Designing an antibody Fv against fumarase D

Our target is fumarase D from Enterobacterales, and the sequence used here may represent a single domain. The site is a mostly helical surface, where a hydrophobic patch sits among charged and polar side chains.

The target sequence is: MDYEAEAERRYQEMCRIVGDAVFVLTSERYETKRVAIADVLRTELAKGIEKWDEEQLQCMELAVRILEE

We start from this Fv: VH: QVQLVQSGAEVKKPGASVKVSCKGSGYPFVFFFIHWVRQAPGQRLEWIGEILPLVGLVKYNQKFKGRVTLTVDISASTAYMELSSLRSEDTAVYYCARDKGTSGIVLDIWGQGTLVTVSS VL: DVVMTQSPLSLPVTPGEPASISCRSSQSLLSSNGYNYLNWYLQKPGQSPQLLIYGASNRASGVPDRFSGSGSGTDFTLKISRVEAEDVGVYYCMQSLEYPLTFGQGTKVEIK

This is the structural model for those sequences.
């Protein structure tokens, strides 16, 4: 298994998820602060495996931990 | 096969420093937090800190503030814990552990442990 | 820091009989979404800790059905329905709600 390529793919997915959150905030005319982005992601995390696969949930949890630093 | 392999046992004098390595294999290393936990003889497990290799994000137990430094070498898939100003009460087995990355902080894979002995 | 208290600290058992270990936290580990930030680990003699249970009640991969976790908030229990010889070792609860992560004192399970 090529774990470097897998890591790059997961990083791109995490970036896409964060980017979507930024656009959600922008469309609703909220400031795009770290806390606000993390809050959007926490709302999506609460929807769980019924909406997101395990890798996507991991990407969201990781992004939240980075943003709330 | 996911595994963490640590460096060998060390014997140190009080006041010295020790640097323990933890090499991860079988998974995308940079995407998972590595935690460090120690266990002194007859004592409970004690959390030292965590590092995310992807961005170098660290968090330390304040008990060790100023004495511990966590680093990574991404090209070697290796995390390091350096503990300075060693005292006899730092004698312990030091473990690295991988954070599962979902369901909160869950330490699902552990290294074999590194005995650090501090004696005068 | 969140204080984790286990009882009993020593638990001699006869093979084939059940065992029960209690863990209490100094503050609630229950999140607003209903998740408990409580894990159980087993450290067999001469080995590293290994994950048994996460989220109070979810068995980790490869953990036999005889292990079950329950509880919520501040009171948690690990049960072994039929203790086997390979189950000896020290069991630790750990909270992951707040930094620093903290462990219980451990419960040493031995064959008597």

All structures and effects here are computed, and none has been confirmed by experiment. Antibody residues are marked HC for heavy chain or LC for light chain, and are numbered sequentially along each chain. Unmarked residues belong to the target. Each candidate is built on the best design so far, the template, and is compared with it.

At the outset, the heavy chain makes the contacts. CDR-H1 reaches from Y3 to L62, CDR-H2 covers Y11 and I66, and CDR-H3 meets Q58 and E61. HC E50 and HC D99 both form salt bridges with R65.

We begin with HC F33I, HC D99S, HC G101A and HC T102I, which together are predicted to be strongly deleterious. In the template, HC F33 rests against L62 and R65 while HC D99 pairs with that arginine. Removing both ring and charge may undermine this arrangement, but there is no reliable pose to inspect. We keep the template.

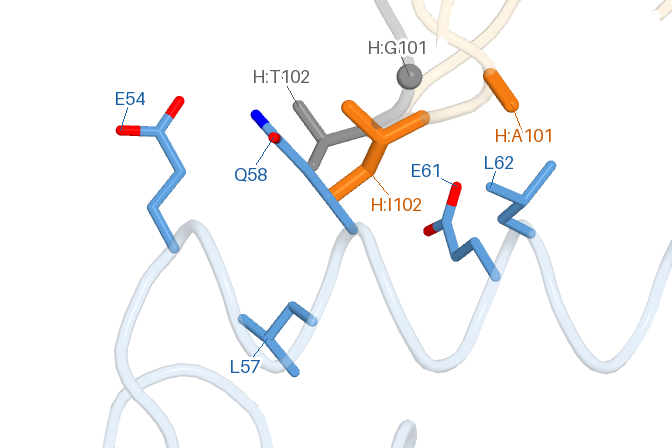
HC T102I and HC G101A are shown with target L57, Q58 and E61, with old side chains gray, new ones orange and target residues blue. Only one of the repeated predictions is pictured each time, with dashes for its possible hydrogen bonds; the text goes by what most predictions agree on, which may be fewer bonds.

Next come HC V58T and HC I105G, and the prediction is deleterious. HC position 58 makes no steady contact either way, whereas glycine gives up the isoleucine's packing against R65. Other contacts with Q58, L62 and I66 also disappear, perhaps because the loop becomes more flexible.

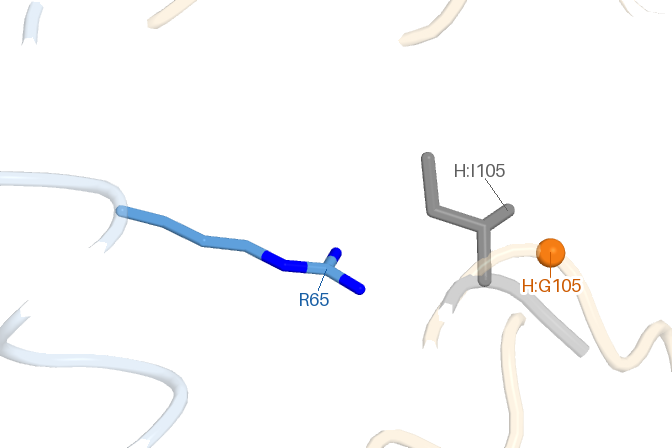
HC I105G is shown beside target R65.

Pairing HC F33Y with HC L54D is predicted to be strongly deleterious. No dependable pose emerges. HC L54 normally lies against Y11, where a carboxylate could be costly to bury, and the added hydroxyl may fit poorly near L62 and R65.

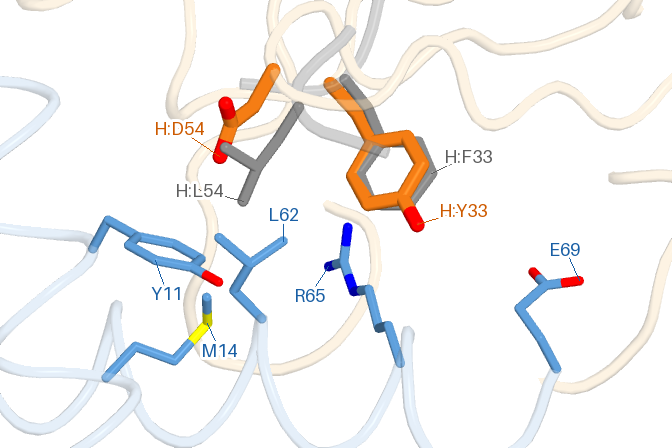
HC F33Y and HC L54D appear with target Y11, L62 and R65.

The combination of HC F31L, HC G101T and HC T102V is predicted to be neutral. Leucine keeps R10 and L62 and gains A7, but leaves M14, Q58 and C59. Threonine adds packing against E61 and L62, while valine holds Q58 and loses target L57. Gains and losses may cancel, and the template stays.

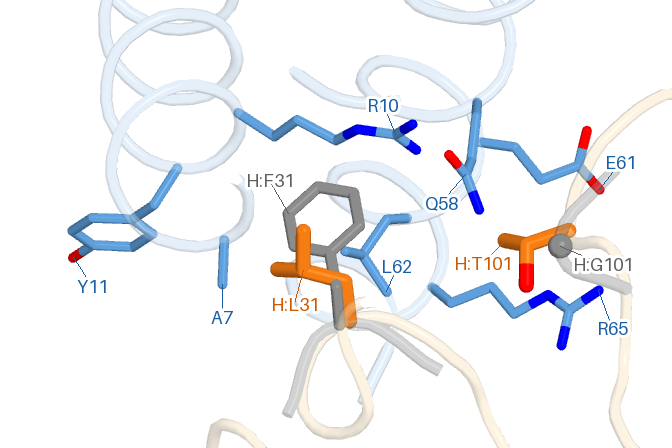
HC F31L and HC G101T are drawn with target A7, R10, E61 and L62.

For HC V55N, HC L57R, HC V58R and HC S103A, the predicted effect is deleterious. HC V55 and HC L57 both cover I66, which polar replacements probably suit less well, even with acidic E69 nearby. The pose is too uncertain to check this.

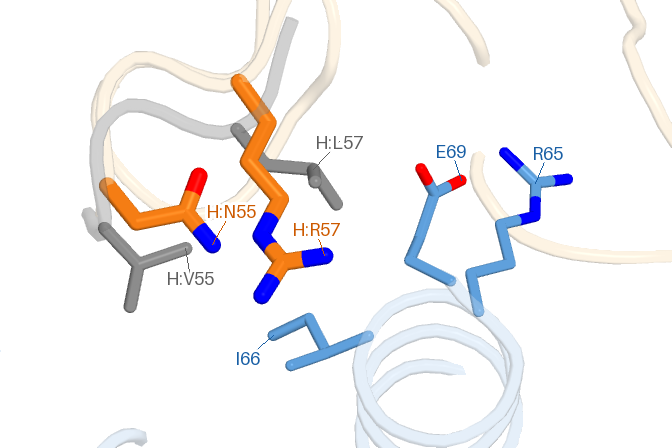
HC L57R and HC V55N are shown with target R65, I66 and E69.

A candidate carrying HC F32Y, HC T102V and HC I105G is predicted to be strongly deleterious. It cannot be placed reliably. The original side chains meet target L57, Q58 and R65, and stripping the isoleucine from R65 is again a plausible cost.

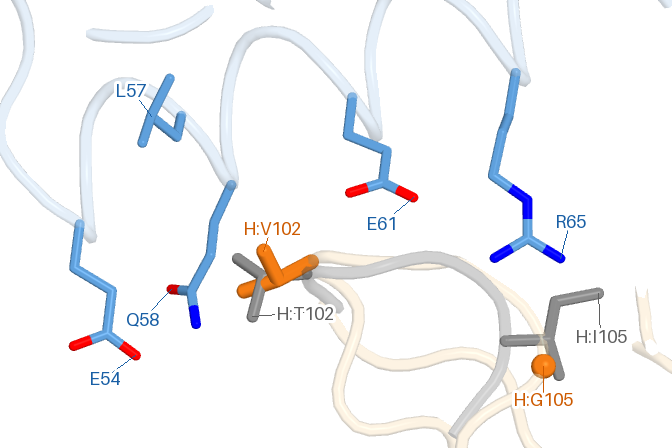
HC T102V and HC I105G appear with target L57, Q58 and R65.

With HC G101V and HC G104K, we get a deleterious prediction. Valine only grazes E61, and lysine loses the backbone hydrogen bond that HC G104 makes to it. HC S103 gains a bond to E61, but the salt bridge from HC D99 to R65 breaks. The loop may need a shape that glycine allows at HC position 104.

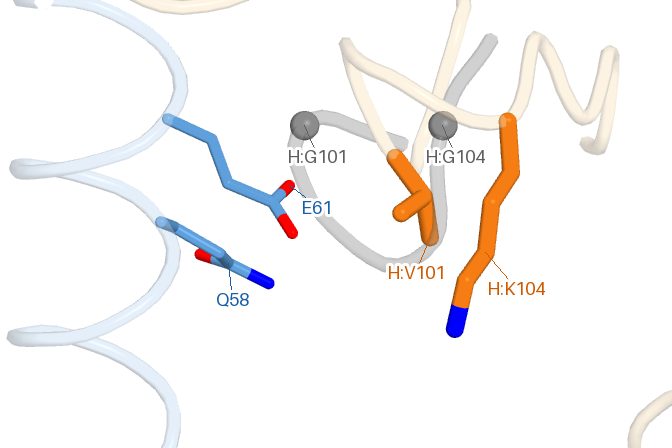
HC G101V and HC G104K are drawn with target Q58 and E61.

Now take HC F32L, HC G101N and HC S103Y, a set predicted to be deleterious. Asparagine adds hydrogen bonds to R65 and the Q58 backbone and touches L62, while tyrosine keeps the backbone bond to E61. However, HC positions 32 and 102 stop packing against Q58, the latter hydrogen bonding instead. Extra hydrogen bonds do not guarantee improvement, possibly because polar groups must first shed water.

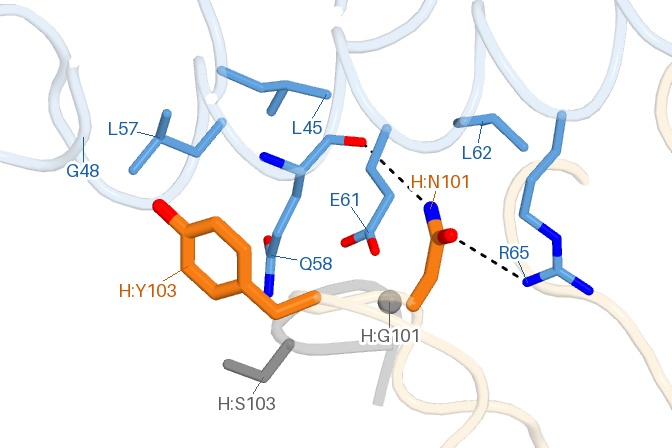
HC G101N and HC S103Y are shown with target Q58, E61, L62 and R65.

Together, HC F33W, HC T102Q and HC S103E are predicted to be deleterious. Tryptophan retains R65 but loses L62. Glutamine hydrogen bonds to Q58, yet HC G104 loses its bond to E61. The new glutamate keeps its backbone bond to E61, though their like charges may repel.

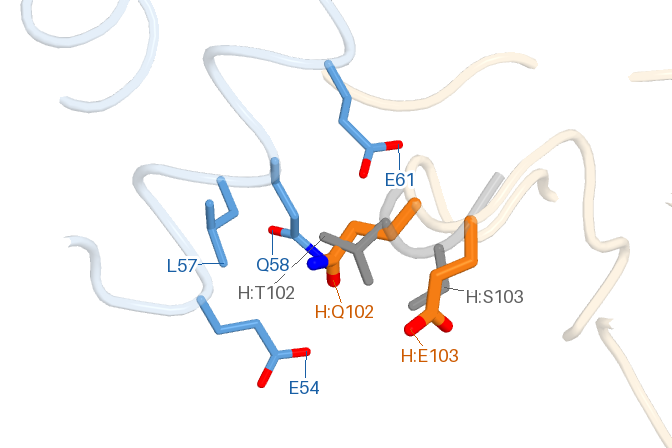
HC T102Q and HC S103E appear with target E54, L57, Q58 and E61.

The prediction for HC P28Y with HC F33E is strongly deleterious. The template's compact proline nestles among Y3, E6, A7 and R10, where tyrosine may be too large. Glutamate could complement R65 but offers little to L62. Without a trustworthy pose, both explanations remain tentative.

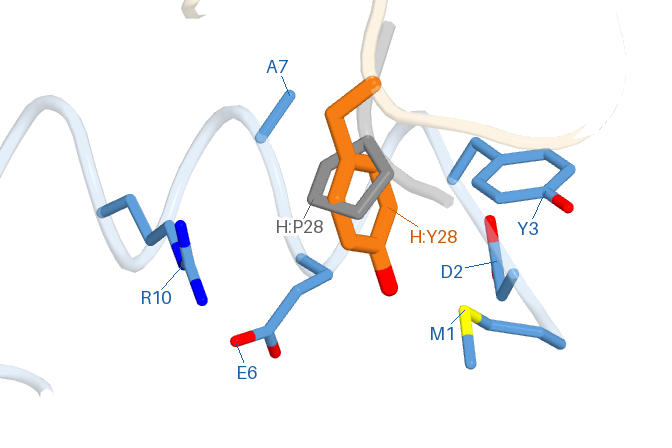
HC P28Y is drawn with target Y3, E6, A7 and R10.

We turn to HC G26F and HC V30T, which are predicted to be beneficial. Phenylalanine preserves glycine's backbone hydrogen bond to Y3 and adds packing against that residue. Threonine, like valine, only brushes A7. The aromatic contact is the likelier explanation, apparently outweighing a lost contact between HC L57 and I66. This candidate becomes the template.

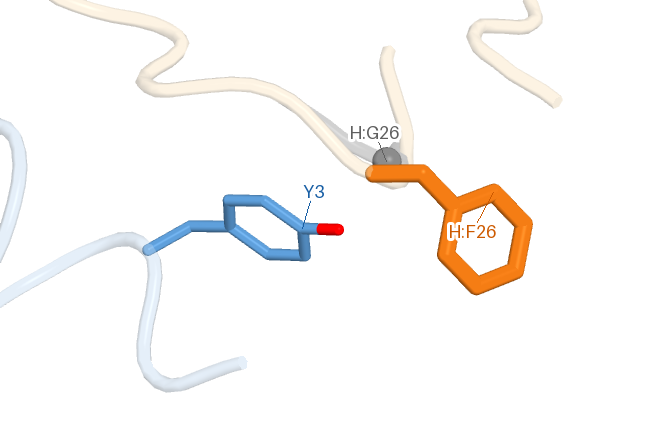
HC G26F is shown beside target Y3.

Adding HC Y27W, HC T102S and HC I105V is predicted to be strongly deleterious. The complex has no reliable pose. HC Y27 scarcely reaches Y3, so tryptophan might disturb the loop itself, while the smaller CDR-H3 side chains offer less surface to target L57, Q58 and R65.

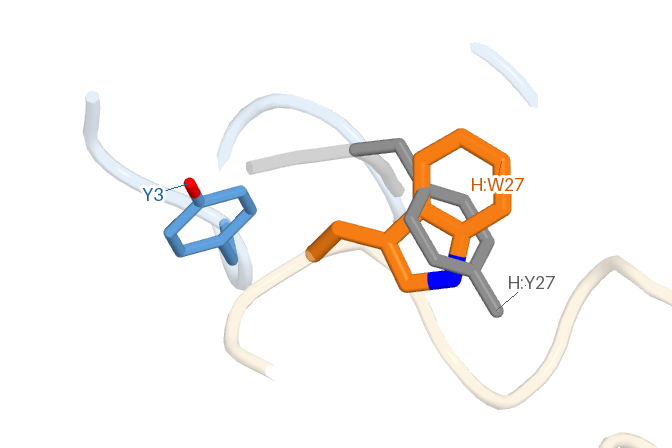
HC Y27W is shown beside target Y3.

HC F31L, HC G101T and HC T102V now return on the current template, and are again predicted to be neutral. Leucine trades Y11, M14 and a backbone bond to Q58 for A7. Threonine settles against E61 and L62, valine shifts from target L57 to E54, and HC S103 loses its backbone bond to E61. The template is unchanged.

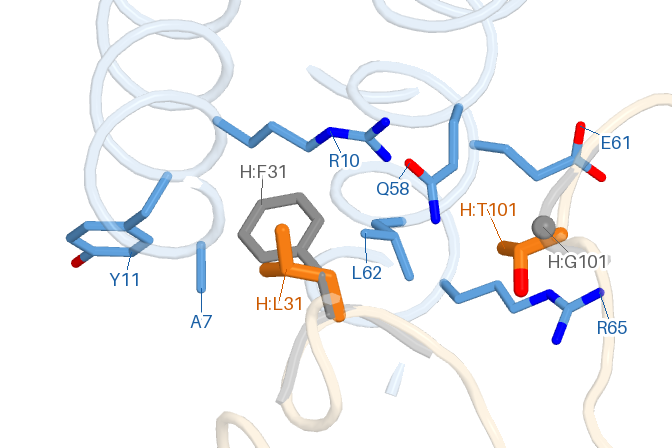
HC F31L and HC G101T appear with target A7, Y11, E61 and L62.

Another candidate combines HC F31L, HC H35F, HC G101T and LC S31D, with a beneficial predicted effect. Leucine again meets A7, R10 and L62, and threonine meets E61 and L62. Neither HC F35 nor LC D31 contacts the target steadily, but CDR-H3 gains backbone hydrogen bonds, from HC K100 to Q58 and from HC T102 and HC G104 to R65. The HC E50 salt bridge is lost, as is some packing against R10 and Q58. An indirect adjustment of the loop may explain the gain, though no single substitution can be credited. All four enter the template.

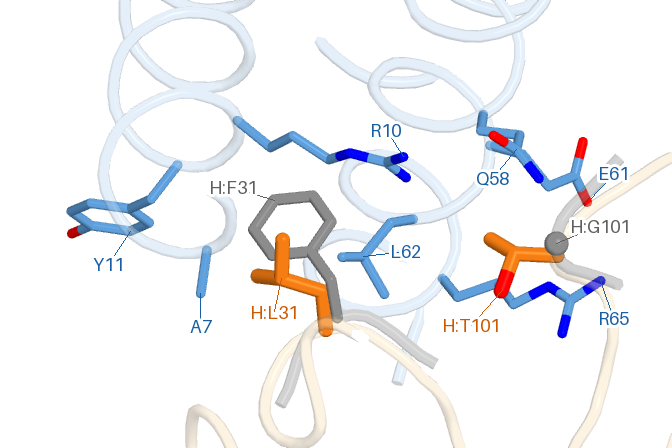
HC F31L and HC G101T are drawn with target R10, Q58, L62 and R65.

On this background, HC V55I, HC T102V and HC S103A are predicted to be beneficial. HC V55 has by now lost steady contact, and the longer isoleucine reaches I66. HC position 102 keeps its backbone bond to R65, and HC position 103 still only skims E61. The restored hydrophobic contact is a plausible cause, and we carry all three forward.

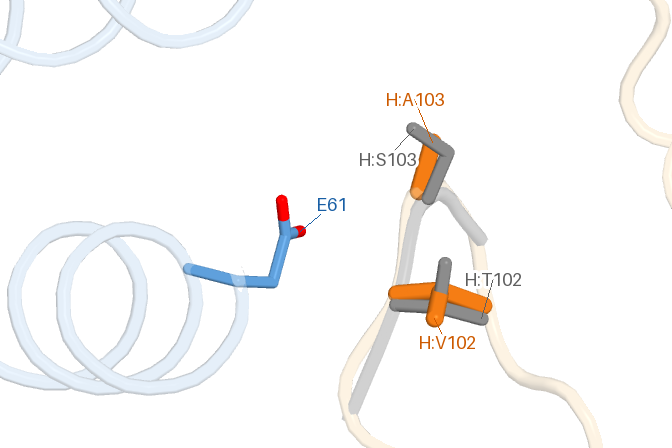
HC T102V and HC S103A are shown with target E61.

HC F26L, HC F32Y and HC L54F give a deleterious prediction. Leucine still touches Y3, tyrosine gains a hydrogen bond to R10, and phenylalanine reaches I66 as well as Y11. These contacts do not explain the decline, and the template stands.

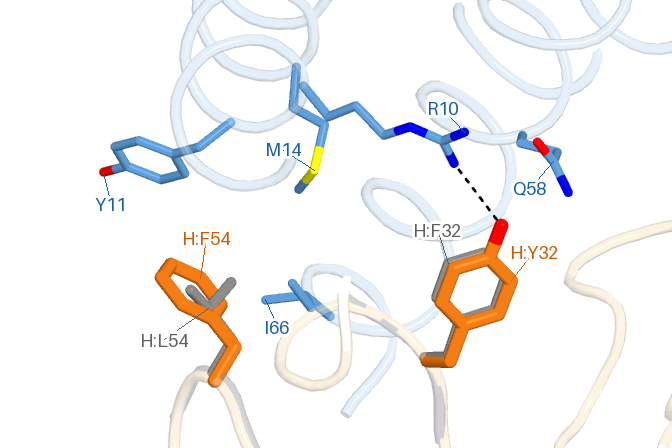
HC L54F and HC F32Y appear with target R10, Y11 and I66.

Introducing HC F32Y, HC I55F, HC K100E and HC T101F is predicted to be strongly deleterious. HC F55 adds Y11 and the HC E50 salt bridge returns, but the CDR-H3 backbone bonds to Q58 and R65 vanish. HC position 101 loses E61, and HC F33 loses L62. Added bulk and a reversed charge may displace the loop.

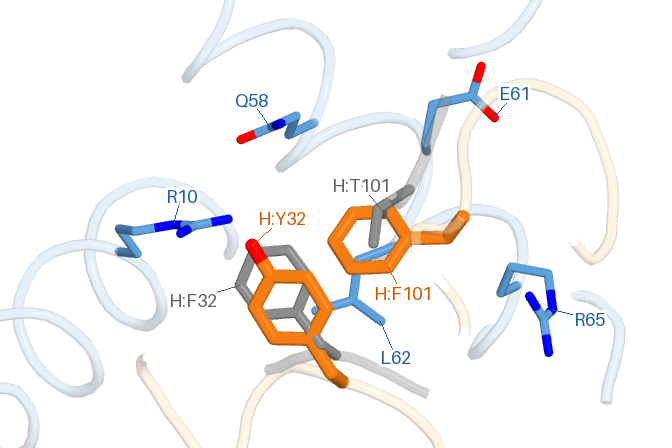
HC T101F and HC F32Y are drawn with target R10, Q58, E61 and L62.

For HC L31I with HC F33Y, the predicted effect is strongly deleterious. Isoleucine keeps A7 and R10 but loses L62, perhaps because it branches closer to the backbone. Tyrosine retains L62 and R65, though its hydroxyl may be awkward to bury. We cannot separate the two effects, and neither substitution is kept.

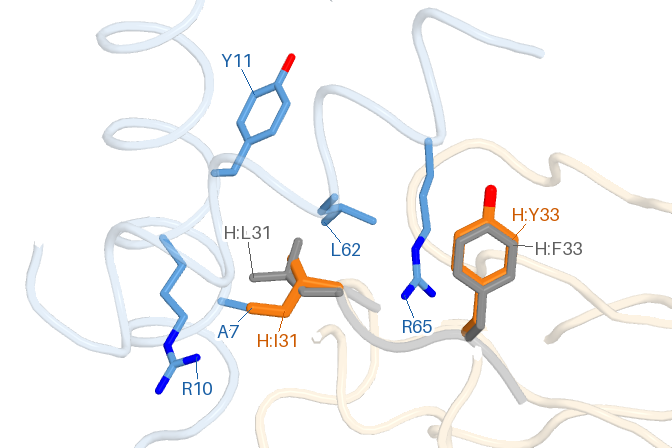
HC L31I and HC F33Y are shown with target A7, R10, L62 and R65.

The best design therefore carries HC G26F, HC V30T, HC F31L, HC H35F, HC V55I, HC G101T, HC T102V, HC S103A and LC S31D. It is predicted to be far better than the start, with a confidently modelled interface.

Its sequence is: VH: QVQLVQSGAEVKKPGASVKVSCKGSFYPFTLFFIFWVRQAPGQRLEWIGEILPLIGLVKYNQKFKGRVTLTVDISASTAYMELSSLRSEDTAVYYCARDKTVAGIVLDIWGQGTLVTVSS VL: DVVMTQSPLSLPVTPGEPASISCRSSQSLLDSNGYNYLNWYLQKPGQSPQLLIYGASNRASGVPDRFSGSGSGTDFTLKISRVEAEDVGVYYCMQSLEYPLTFGQGTKVEIK

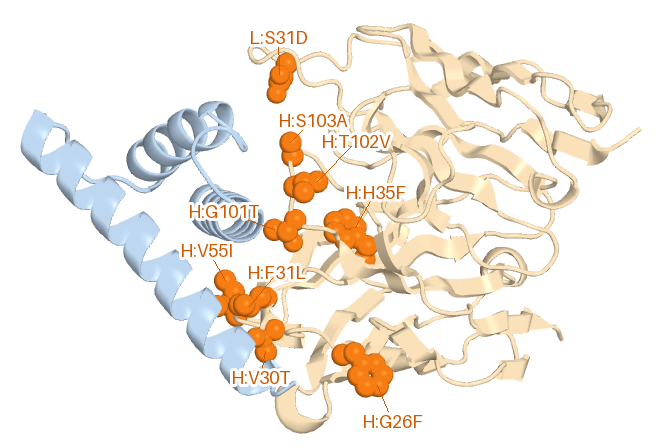
The final complex shows the target in pale blue and the binder in pale orange, with side chains that differ from the start as orange spheres.

So what does this target want? The predictions favor an aromatic ring at HC position 26 against Y3, and compact HC P28 beside E6, A7 and R10. They favor hydrophobic cover for L62, Y11 and I66, supplied by HC L31, HC F33, HC L52, HC L54 and HC I55, with phenylalanine also workable at HC position 31. Around that patch, HC D99 pairs with R65 and HC K59 with E69. Small HC T101 fits against Q58, E61 and L62, while the neighboring backbone hydrogen bonds to Q58 and R65.

The predictions argue against replacing HC F32 or HC F33, shrinking HC I105, making the hydrophobic CDR-H2 contacts polar, or putting large side chains at HC positions 101 and 104. Because these substitutions come in groups, each warning is an inference. Overall, the favored binder covers the hydrophobic patch closely and keeps its CDR-H3 backbone within reach of Q58 and R65.